The target is the flagellar assembly factor FliW from Leptospirillum.

Target sequence: MTIETTRFGTIPLDPERVLTFPEGVLGFPGLTRYLLLETGENSLFYWLQSVEEPSLAFVVMDPSELVPDYASRVLAVMPDKAFLGSDLSLMVVVTIPGEHMEEMTANLQGPLVVLTGDRTGKQFVLFDDDGWLRFPLFKGEQEKSAGASGDS

Starting minibinder sequence: PSARERAFIKLKKYKKKFLKELKEIFRKYLLPDVDLDEVIEELEDGASIEEVYEKYGGKDPETRRKFVDEKFQLMFKAYEKVLDILNRELRNN

Predicted complex (target, then binder):
């Protein structure tokens, strides 16, 4: 079985690899089924490709790459008991503005949390930190470039 | 330099190439009297590609469709290059 995608053409659809978000992902509540596609060997980033909408894919990453104790912070505030005491996989959506690609950000307020056994997930809205909705991947580097002294 | 600093420098270098390619797309589809150097400055100052096209682009549906197609291909190429830079600099030495 296959699906069509605008970025990747026709790709295999293995039902055992489908991630299901019954409530959708923010902005797209009616799109519930996704495939996680690698961007290369040992990559930091994946495409979260909609099964249902060929043109929709998000770039996602493991948030522990940005905040090492992120998983512990999620568990401390997890509002849904079904997402406690299970093996969880976390990912966050990355935005790469083409014209401002060095200003890429991750949505650390809105993790996608997947129960690994079920491959069922939910996007939560957690944390009230203003800086985590658009968490810059290159915050320190941007500050140096924006006119802080200390250019090397 | 840190891995993050090396990635950031390479992203800024690639951004110049990206903007040059985008400028070629704009030359095809924006209205003929538009100063493309000023358009690139608007982008660098925070405007989105979509905002630029709404302000300066050809209004007929066929021109818009062709622009959207070429923009999509450029954006996909840019995503691939950005992710390649990040994987090489942040994952590998």
């Amino acid at each position: 079985m296959t699906i069509e995608t605008t970025r990747f053409g026709t790709i295999p659809l293995d039902p055992e690899r489908v991630l299901t978000f019954p409530e959708g992902v923010l902005g797209f509540p009616g799109l519930t089924r996704y495939l996680l596609l690698e961007t290369g060997e040992n990559s930091l980033f994946y495409w979260l490709q909609s099964v249902e909408e060929p043109s929709l894919a998000f770039v996602v990453m493991d948030p522990s790459e940005l905040v090492p104790d992120y998983a512990s912070r999620v568990l401390a505030v997890m509002p849904d008991k079904a997402f406690l005491g299970s093996d969880l996989s976390l990912m966050v959506v990355v935005t790469i503005p083409g014209e401002h690609m060095e200003e890429m950000t991750a949505n650390l307020q809105g993790p996608l949390v997947v129960l690994t056994g079920d491959r069922t997930g939910k996007q939560f809205v957690l944390f009230d930190d203003d800086g985590w909705l658009r968490f810059p991947l290159f915050k320190g580097e941007q500050e140096k470039s924006a006119g802080a002294s200390g250019d090397s | 330099p840190s891995a993050r600093e090396r990635a950031f420098i390479k992203l800024k270098k690639y951004k110049k190439k990206f903007l040059k390619e985008l400028k070629e797309i704009f030359r095809k589809y924006l209205l003929p009297d538009v100063d493309l150097d000023e358009v690139i400055e608007e982008l660098e100052d925070g405007a989105s590609i979509e905002e630029v096209y709404e302000k300066y682009g050809g209004k007929d549906p066929e021109t818009r469709r062709k622009f959207v197609d070429e923009k999509f291909q450029l954006m996909f190429k840019a995503y691939e290059k950005v992710l390649d830079i990040l994987n090489r600099e942040l994952r590998n030495n």

All structures and changes in binding described here are computed predictions, not measurements.

## Candidate 1: Tyr79

The first swap is tyrosine 79 to aspartate, in binder helix 4. The tyrosine rests against target Trp47, Val59 and Ile96 and hydrogen-bonds to the Ile96 backbone.

The swap leaves the design a stronger predicted binder, and it becomes the baseline. Asp79 keeps only the Trp47 contact, while binder Val82 gains target Met104 and binder Leu83 loses target Thr39. These contacts do not readily explain the improvement.

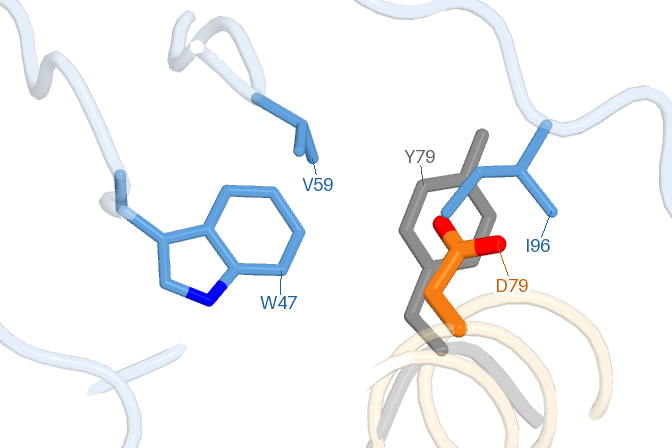
Tyrosine 79 (old side chain, gray) to aspartate (new, orange), with target Trp47, Val59 and Ile96 in blue. Here and below, any dashes link polar atoms that lie close in one sampled model; only those that persist from model to model count as bonds in the text.

## Candidate 2: Ser2, Ile9, Lys55

This candidate combines serine 2 to threonine in a loop, isoleucine 9 to lysine in helix 1 and lysine 55 to arginine in helix 3. None of the old residues steadily touches FliW.

The predicted effect on binding is neutral, so the baseline stays. The new residues also lack steady target contacts, which probably explains the tolerance.

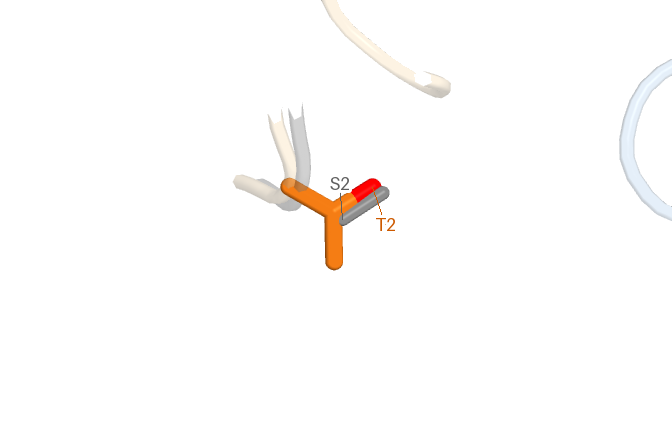
Serine 2 to threonine, with no target residue near enough to draw.

## Candidate 3: Phe8

Phenylalanine 8 to aspartate replaces a helix 1 ring that lies against target Glu102, Phe138, Glu141, Gln142 and Ser145.

This variant is predicted to engage FliW far less strongly than the baseline and is dropped. Asp8 holds no steady contact, and binder Glu5 loses its salt bridge to target Lys144. A small acid probably cannot replace the ring's packing and may be repelled by the glutamates.

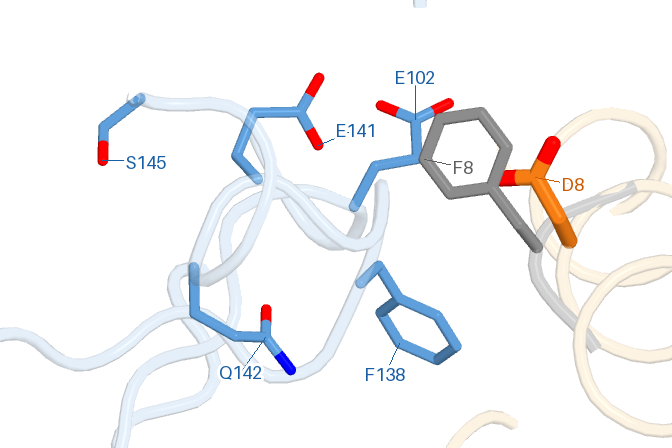
Phenylalanine 8 to aspartate, with target Glu102, Phe138, Glu141, Gln142 and Ser145.

## Candidate 4: Phe8

Phenylalanine 8 to tyrosine adds a hydroxyl to the same ring, beside target Phe138.

According to the model, recognition probably remains intact, and the baseline keeps phenylalanine. Tyr8 retains every partner except Ser145. Together with the aspartate result, this suggests that aromatic packing is what matters here.

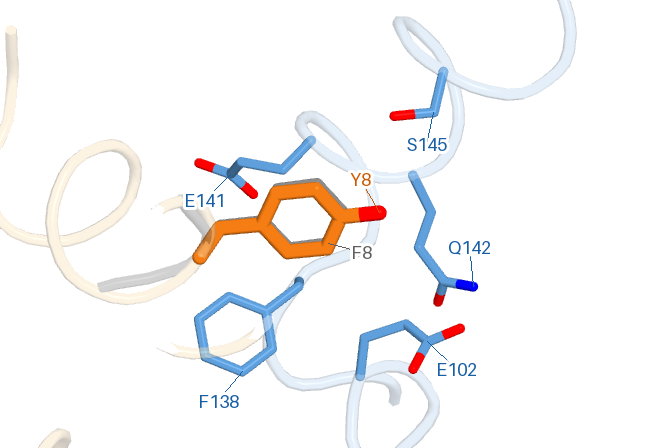
Phenylalanine 8 to tyrosine, with target Glu102, Phe138, Glu141, Gln142 and Ser145.

## Candidate 5: Gly46

Glycine 46 to tryptophan changes a binder loop residue that only grazes target His100.

The swap leaves a weaker predicted binder and is not kept. Trp46 lies against target His100 and Glu103, but the backbone hydrogen bonds from binder Ala47 to target His100 and binder Ile49 to target Glu99 disappear. The bulky ring may gain its packing by distorting the loop.

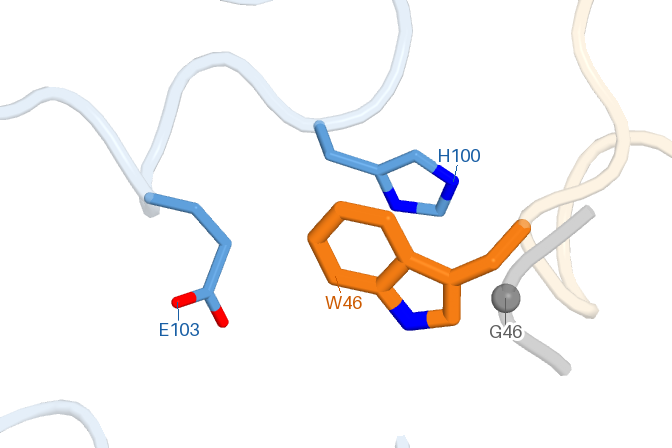
Glycine 46 to tryptophan, with target His100 and Glu103.

## Candidate 6: Ala47

Next along the loop comes alanine 47 to glycine. The alanine's backbone hydrogen-bonds to target His100.

The computed outcome is no real change in binding, and alanine stays. Gly47 merely brushes target Glu99 and His100, but binder Leu43 gains a backbone hydrogen bond to His100, which may compensate.

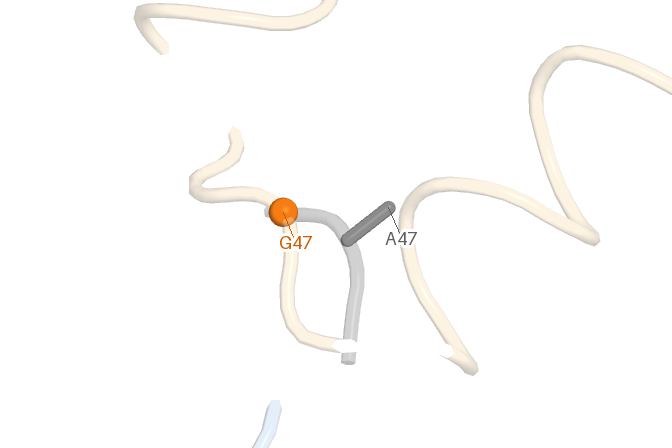
Alanine 47 to glycine, with no target residue near enough to draw.

## Candidate 7: Lys15

Lysine 15 to glutamate reverses a charge in helix 1. The lysine forms a salt bridge with target Glu102 and a hydrogen bond with the target's Glu99 backbone.

The predicted effect on binding is strongly negative, so lysine stays. Glu15 bonds to the backbone of target Met101 but sits near Glu102. Trading attraction for repulsion probably causes the loss, even though binder Lys12 now pairs with Glu102.

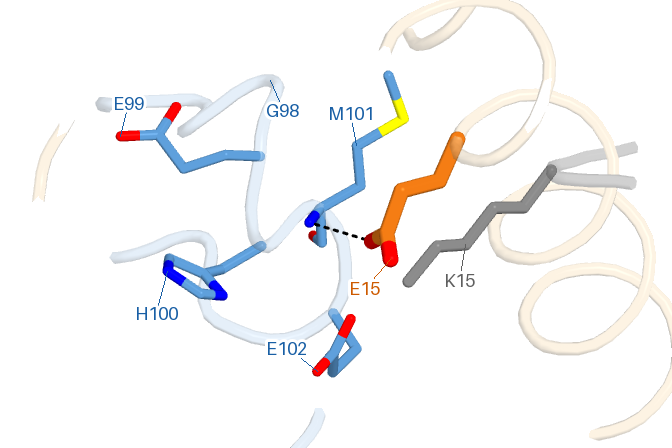
Lysine 15 to glutamate, with the target stretch from Gly98 to Glu102.

## Candidate 8: Leu83

Leucine 83 to lysine alters helix 4 where it meets target Phe45, Trp47, Val59 and Ile96.

The variant is expected to engage FliW far less strongly than the baseline and is discarded. The model cannot place it reliably, so its contacts are unknown. A likely cause is the cost of burying a charge in a hydrophobic patch.

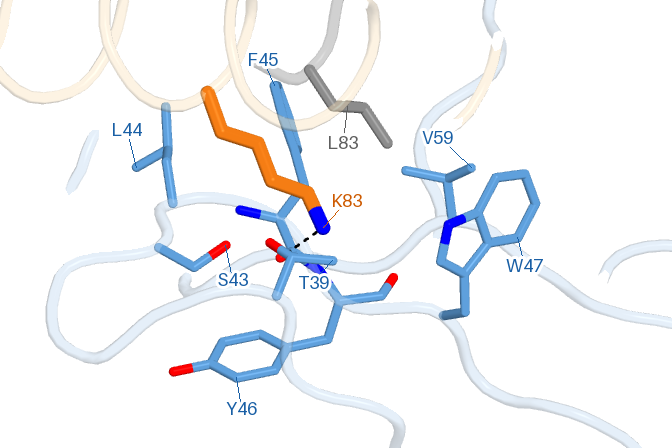
Leucine 83 to lysine, with target residues including Phe45, Trp47 and Val59.

## Candidate 9: Lys12

Lysine 12 to asparagine shortens a helix 1 side chain that touches target Glu102 and hydrogen-bonds to target Ser145.

In the model, this probably leaves recognition intact, and the baseline is unchanged. Asn12 loses the hydrogen bond and scarcely reaches Glu102, suggesting that the lysine's contacts contribute little.

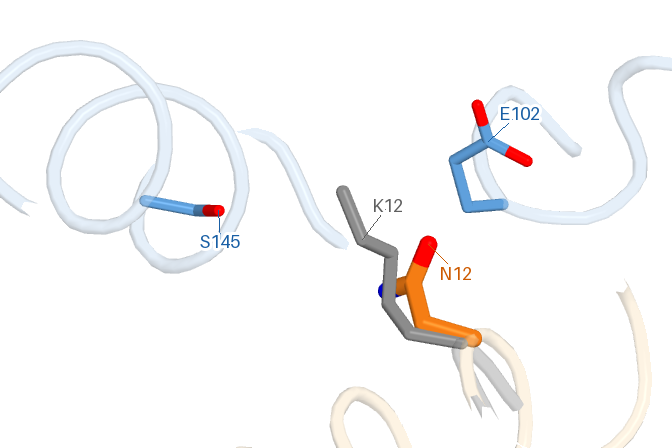
Lysine 12 to asparagine, with target Glu102 and Ser145.

## Candidate 10: Ile49

In helix 3, isoleucine 49 to tyrosine replaces a residue that holds target Glu99 through packing and a backbone hydrogen bond.

The predicted outcome is essentially unchanged binding, so isoleucine stays. Tyr49 also hydrogen-bonds to Glu99, and other contacts rearrange: binder Leu19, for example, replaces binder Phe18 against that glutamate. The gains and losses seem to cancel.

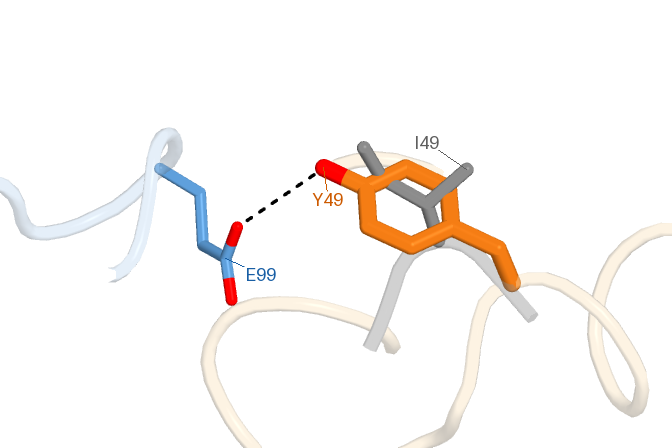
Isoleucine 49 to tyrosine beside target Glu99, with the old binder overlaid on the new pose.

## Candidate 11: Phe76

Phenylalanine 76 to histidine changes a helix 4 ring that leans on the target's Arg7 and Phe8.

The swap leaves an equally good predicted binder and is not adopted. His76 keeps both partners and adds target Trp47, so a smaller, more polar ring appears to serve about as well.

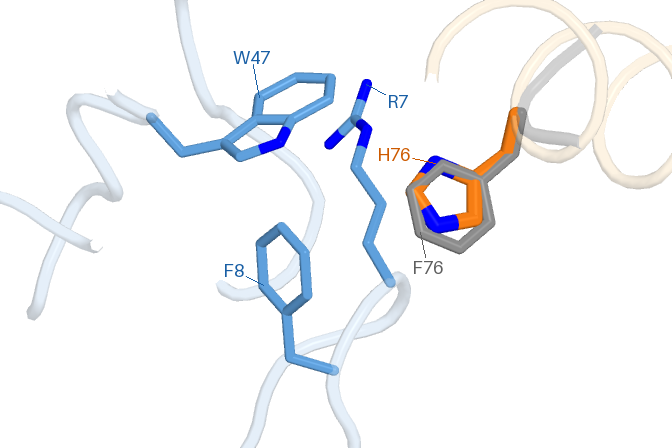
Phenylalanine 76 to histidine, with target Arg7, Phe8 and Trp47.

## Candidate 12: Leu43, Ser48, Phe76

Here leucine 43 to isoleucine in helix 2 joins serine 48 to threonine in the following loop and phenylalanine 76 to tyrosine. Leu43 and Ser48 only skim target His100 and Glu99, respectively, while Phe76 contacts target Arg7 and Phe8.

The predicted effect on binding is positive, and all three swaps enter the baseline. Ile43 packs against target Glu99, which Thr48 still hardly reaches. Tyr76 touches target Thr6 and Arg7 and hydrogen-bonds to Thr6, while binder Asp79 gains a salt bridge to Arg7. These polar links plausibly help, but no single swap can be credited.

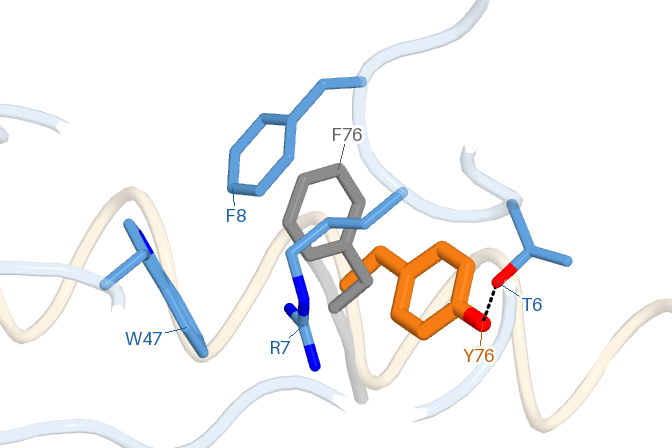
Phenylalanine 76 to tyrosine, with target Thr6, Arg7, Phe8 and Trp47.

## Candidate 13: Asn87

Asparagine 87 to glutamine lengthens a helix 4 amide. On the target, the asparagine touches Ser43 and hydrogen-bonds to Thr39 and the Leu44 backbone.

The variant is predicted to engage FliW about as strongly as the baseline, which stays. Gln87 gives up Thr39 and bonds to the target backbone at Glu41, Asn42 and Leu44. Either amide apparently suits this loop.

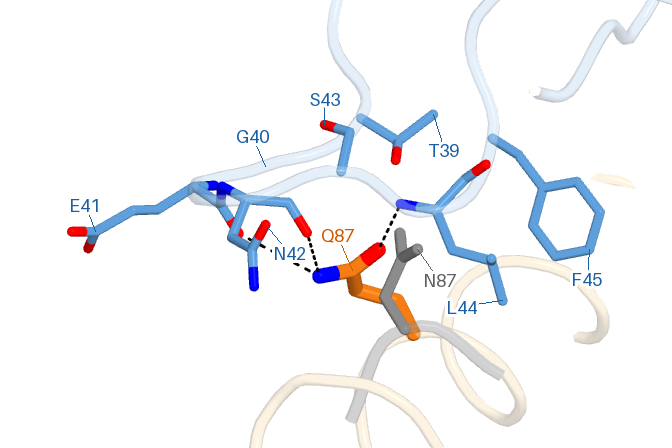
Asparagine 87 to glutamine, with the target stretch from Thr39 to Phe45.

## Candidate 14: Leu11, Phe18, Ile49

Leucine 11 to tyrosine and phenylalanine 18 to lysine, both in helix 1, accompany isoleucine 49 to asparagine. Leu11 contacts target Met101 and Phe138, Phe18 contacts target Glu99 and Met101, and Ile49 holds Glu99.

Per the model, the combination probably impairs recognition severely, and it is dropped. No dependable bound structure emerges. Lost hydrophobic packing around Met101 is a plausible cause, though the swaps' effects cannot be separated.

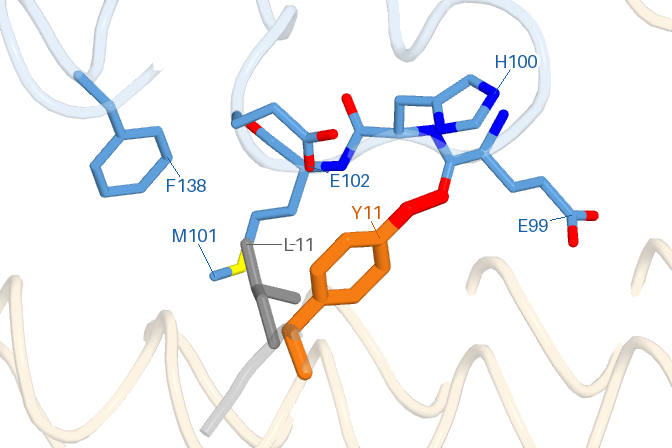
Leucine 11 to tyrosine, with target Glu99, His100, Met101, Glu102 and Phe138.

## Candidate 15: Arg4, Asp79, Asn87

The swaps are arginine 4 to lysine, aspartate 79 to proline and asparagine 87 to histidine. Arg4, in helix 1, bonds to the target's Leu137 backbone and touches its Phe138 and Glu141. Asp79 meets target Arg7 and Trp47, and Asn87 meets target Thr39, Ser43 and Leu44.

The computed outcome is a large loss of binding, so none is kept. The binder shifts, Lys4 has no steady partner, and Pro79 and His87 make only glancing contacts. Lost polar bonds and a proline straining helix 4 could both contribute.

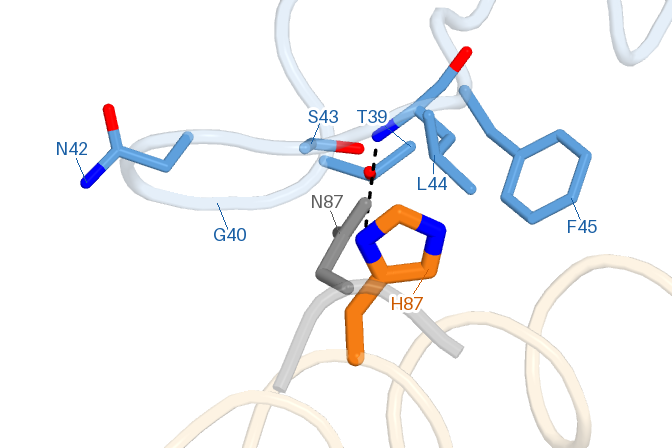
Asparagine 87 to histidine, with target residues including Thr39, Asn42, Ser43 and Leu44.

## Candidate 16: Thr48, Asp79, Leu83

This candidate carries threonine 48 to tyrosine, aspartate 79 to histidine and leucine 83 to isoleucine. Thr48 grazes target Glu99, Asp79 pairs with target Arg7, and Leu83 sits in the hydrophobic patch around target Trp47.

The swaps leave a far weaker predicted binder and are set aside. Tyr48 lies against target Glu99 and His100, His79 bonds to the target's Ile96 backbone, and Ile83 keeps the patch and adds target Thr39. Losing the Arg7 salt bridge may matter, as may isoleucine's poorer fit to a helix, but the contacts do not settle the cause.

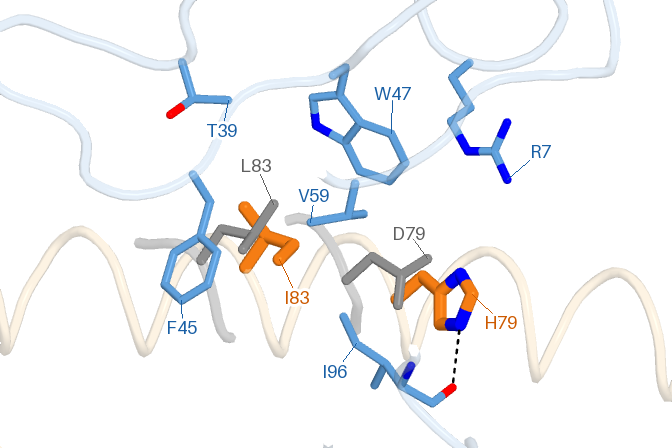
Leucine 83 to isoleucine and aspartate 79 to histidine, with target Arg7, Thr39, Phe45, Trp47, Val59 and Ile96.

## The resulting design

Candidate 12 is the best overall, with far better predicted binding than the start. It carries tyrosine 79 to aspartate, leucine 43 to isoleucine, serine 48 to threonine and phenylalanine 76 to tyrosine.

Final sequence: PSARERAFIKLKKYKKKFLKELKEIFRKYLLPDVDLDEVIEEIEDGATIEEVYEKYGGKDPETRRKFVDEKFQLMYKADEKVLDILNRELRNN

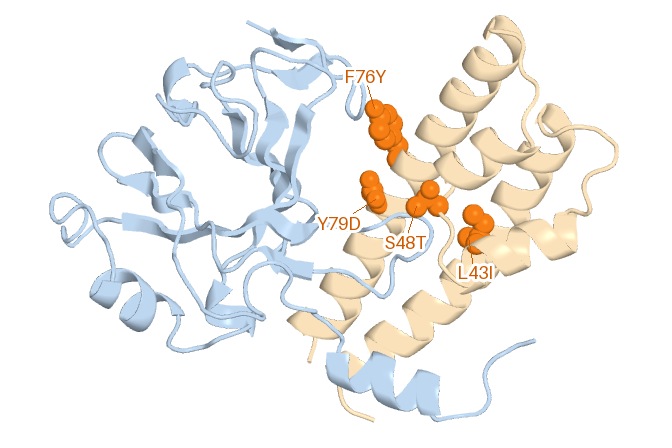
The final complex, with FliW pale blue, the binder pale orange and side chains that differ from the start as orange spheres.

## What FliW wants from a binder

Binder helices 1 and 4 carry most of the modelled interface. In helix 1, the predictions favor an aromatic ring at position 8, a positive charge at 15 facing target Glu102 and, less certainly, hydrophobic residues at 11 and 18. In helix 4, they favor leucine at 83 and aspartate over tyrosine at 79, and accept either amide at 87. Position 76 tolerates different rings, with tyrosine favored in combination with binder Ile43 and Thr48.

The predictions argue against acids at 8 or 15, lysine at 83 and tryptophan at 46, where extra packing comes at the expense of backbone hydrogen bonds.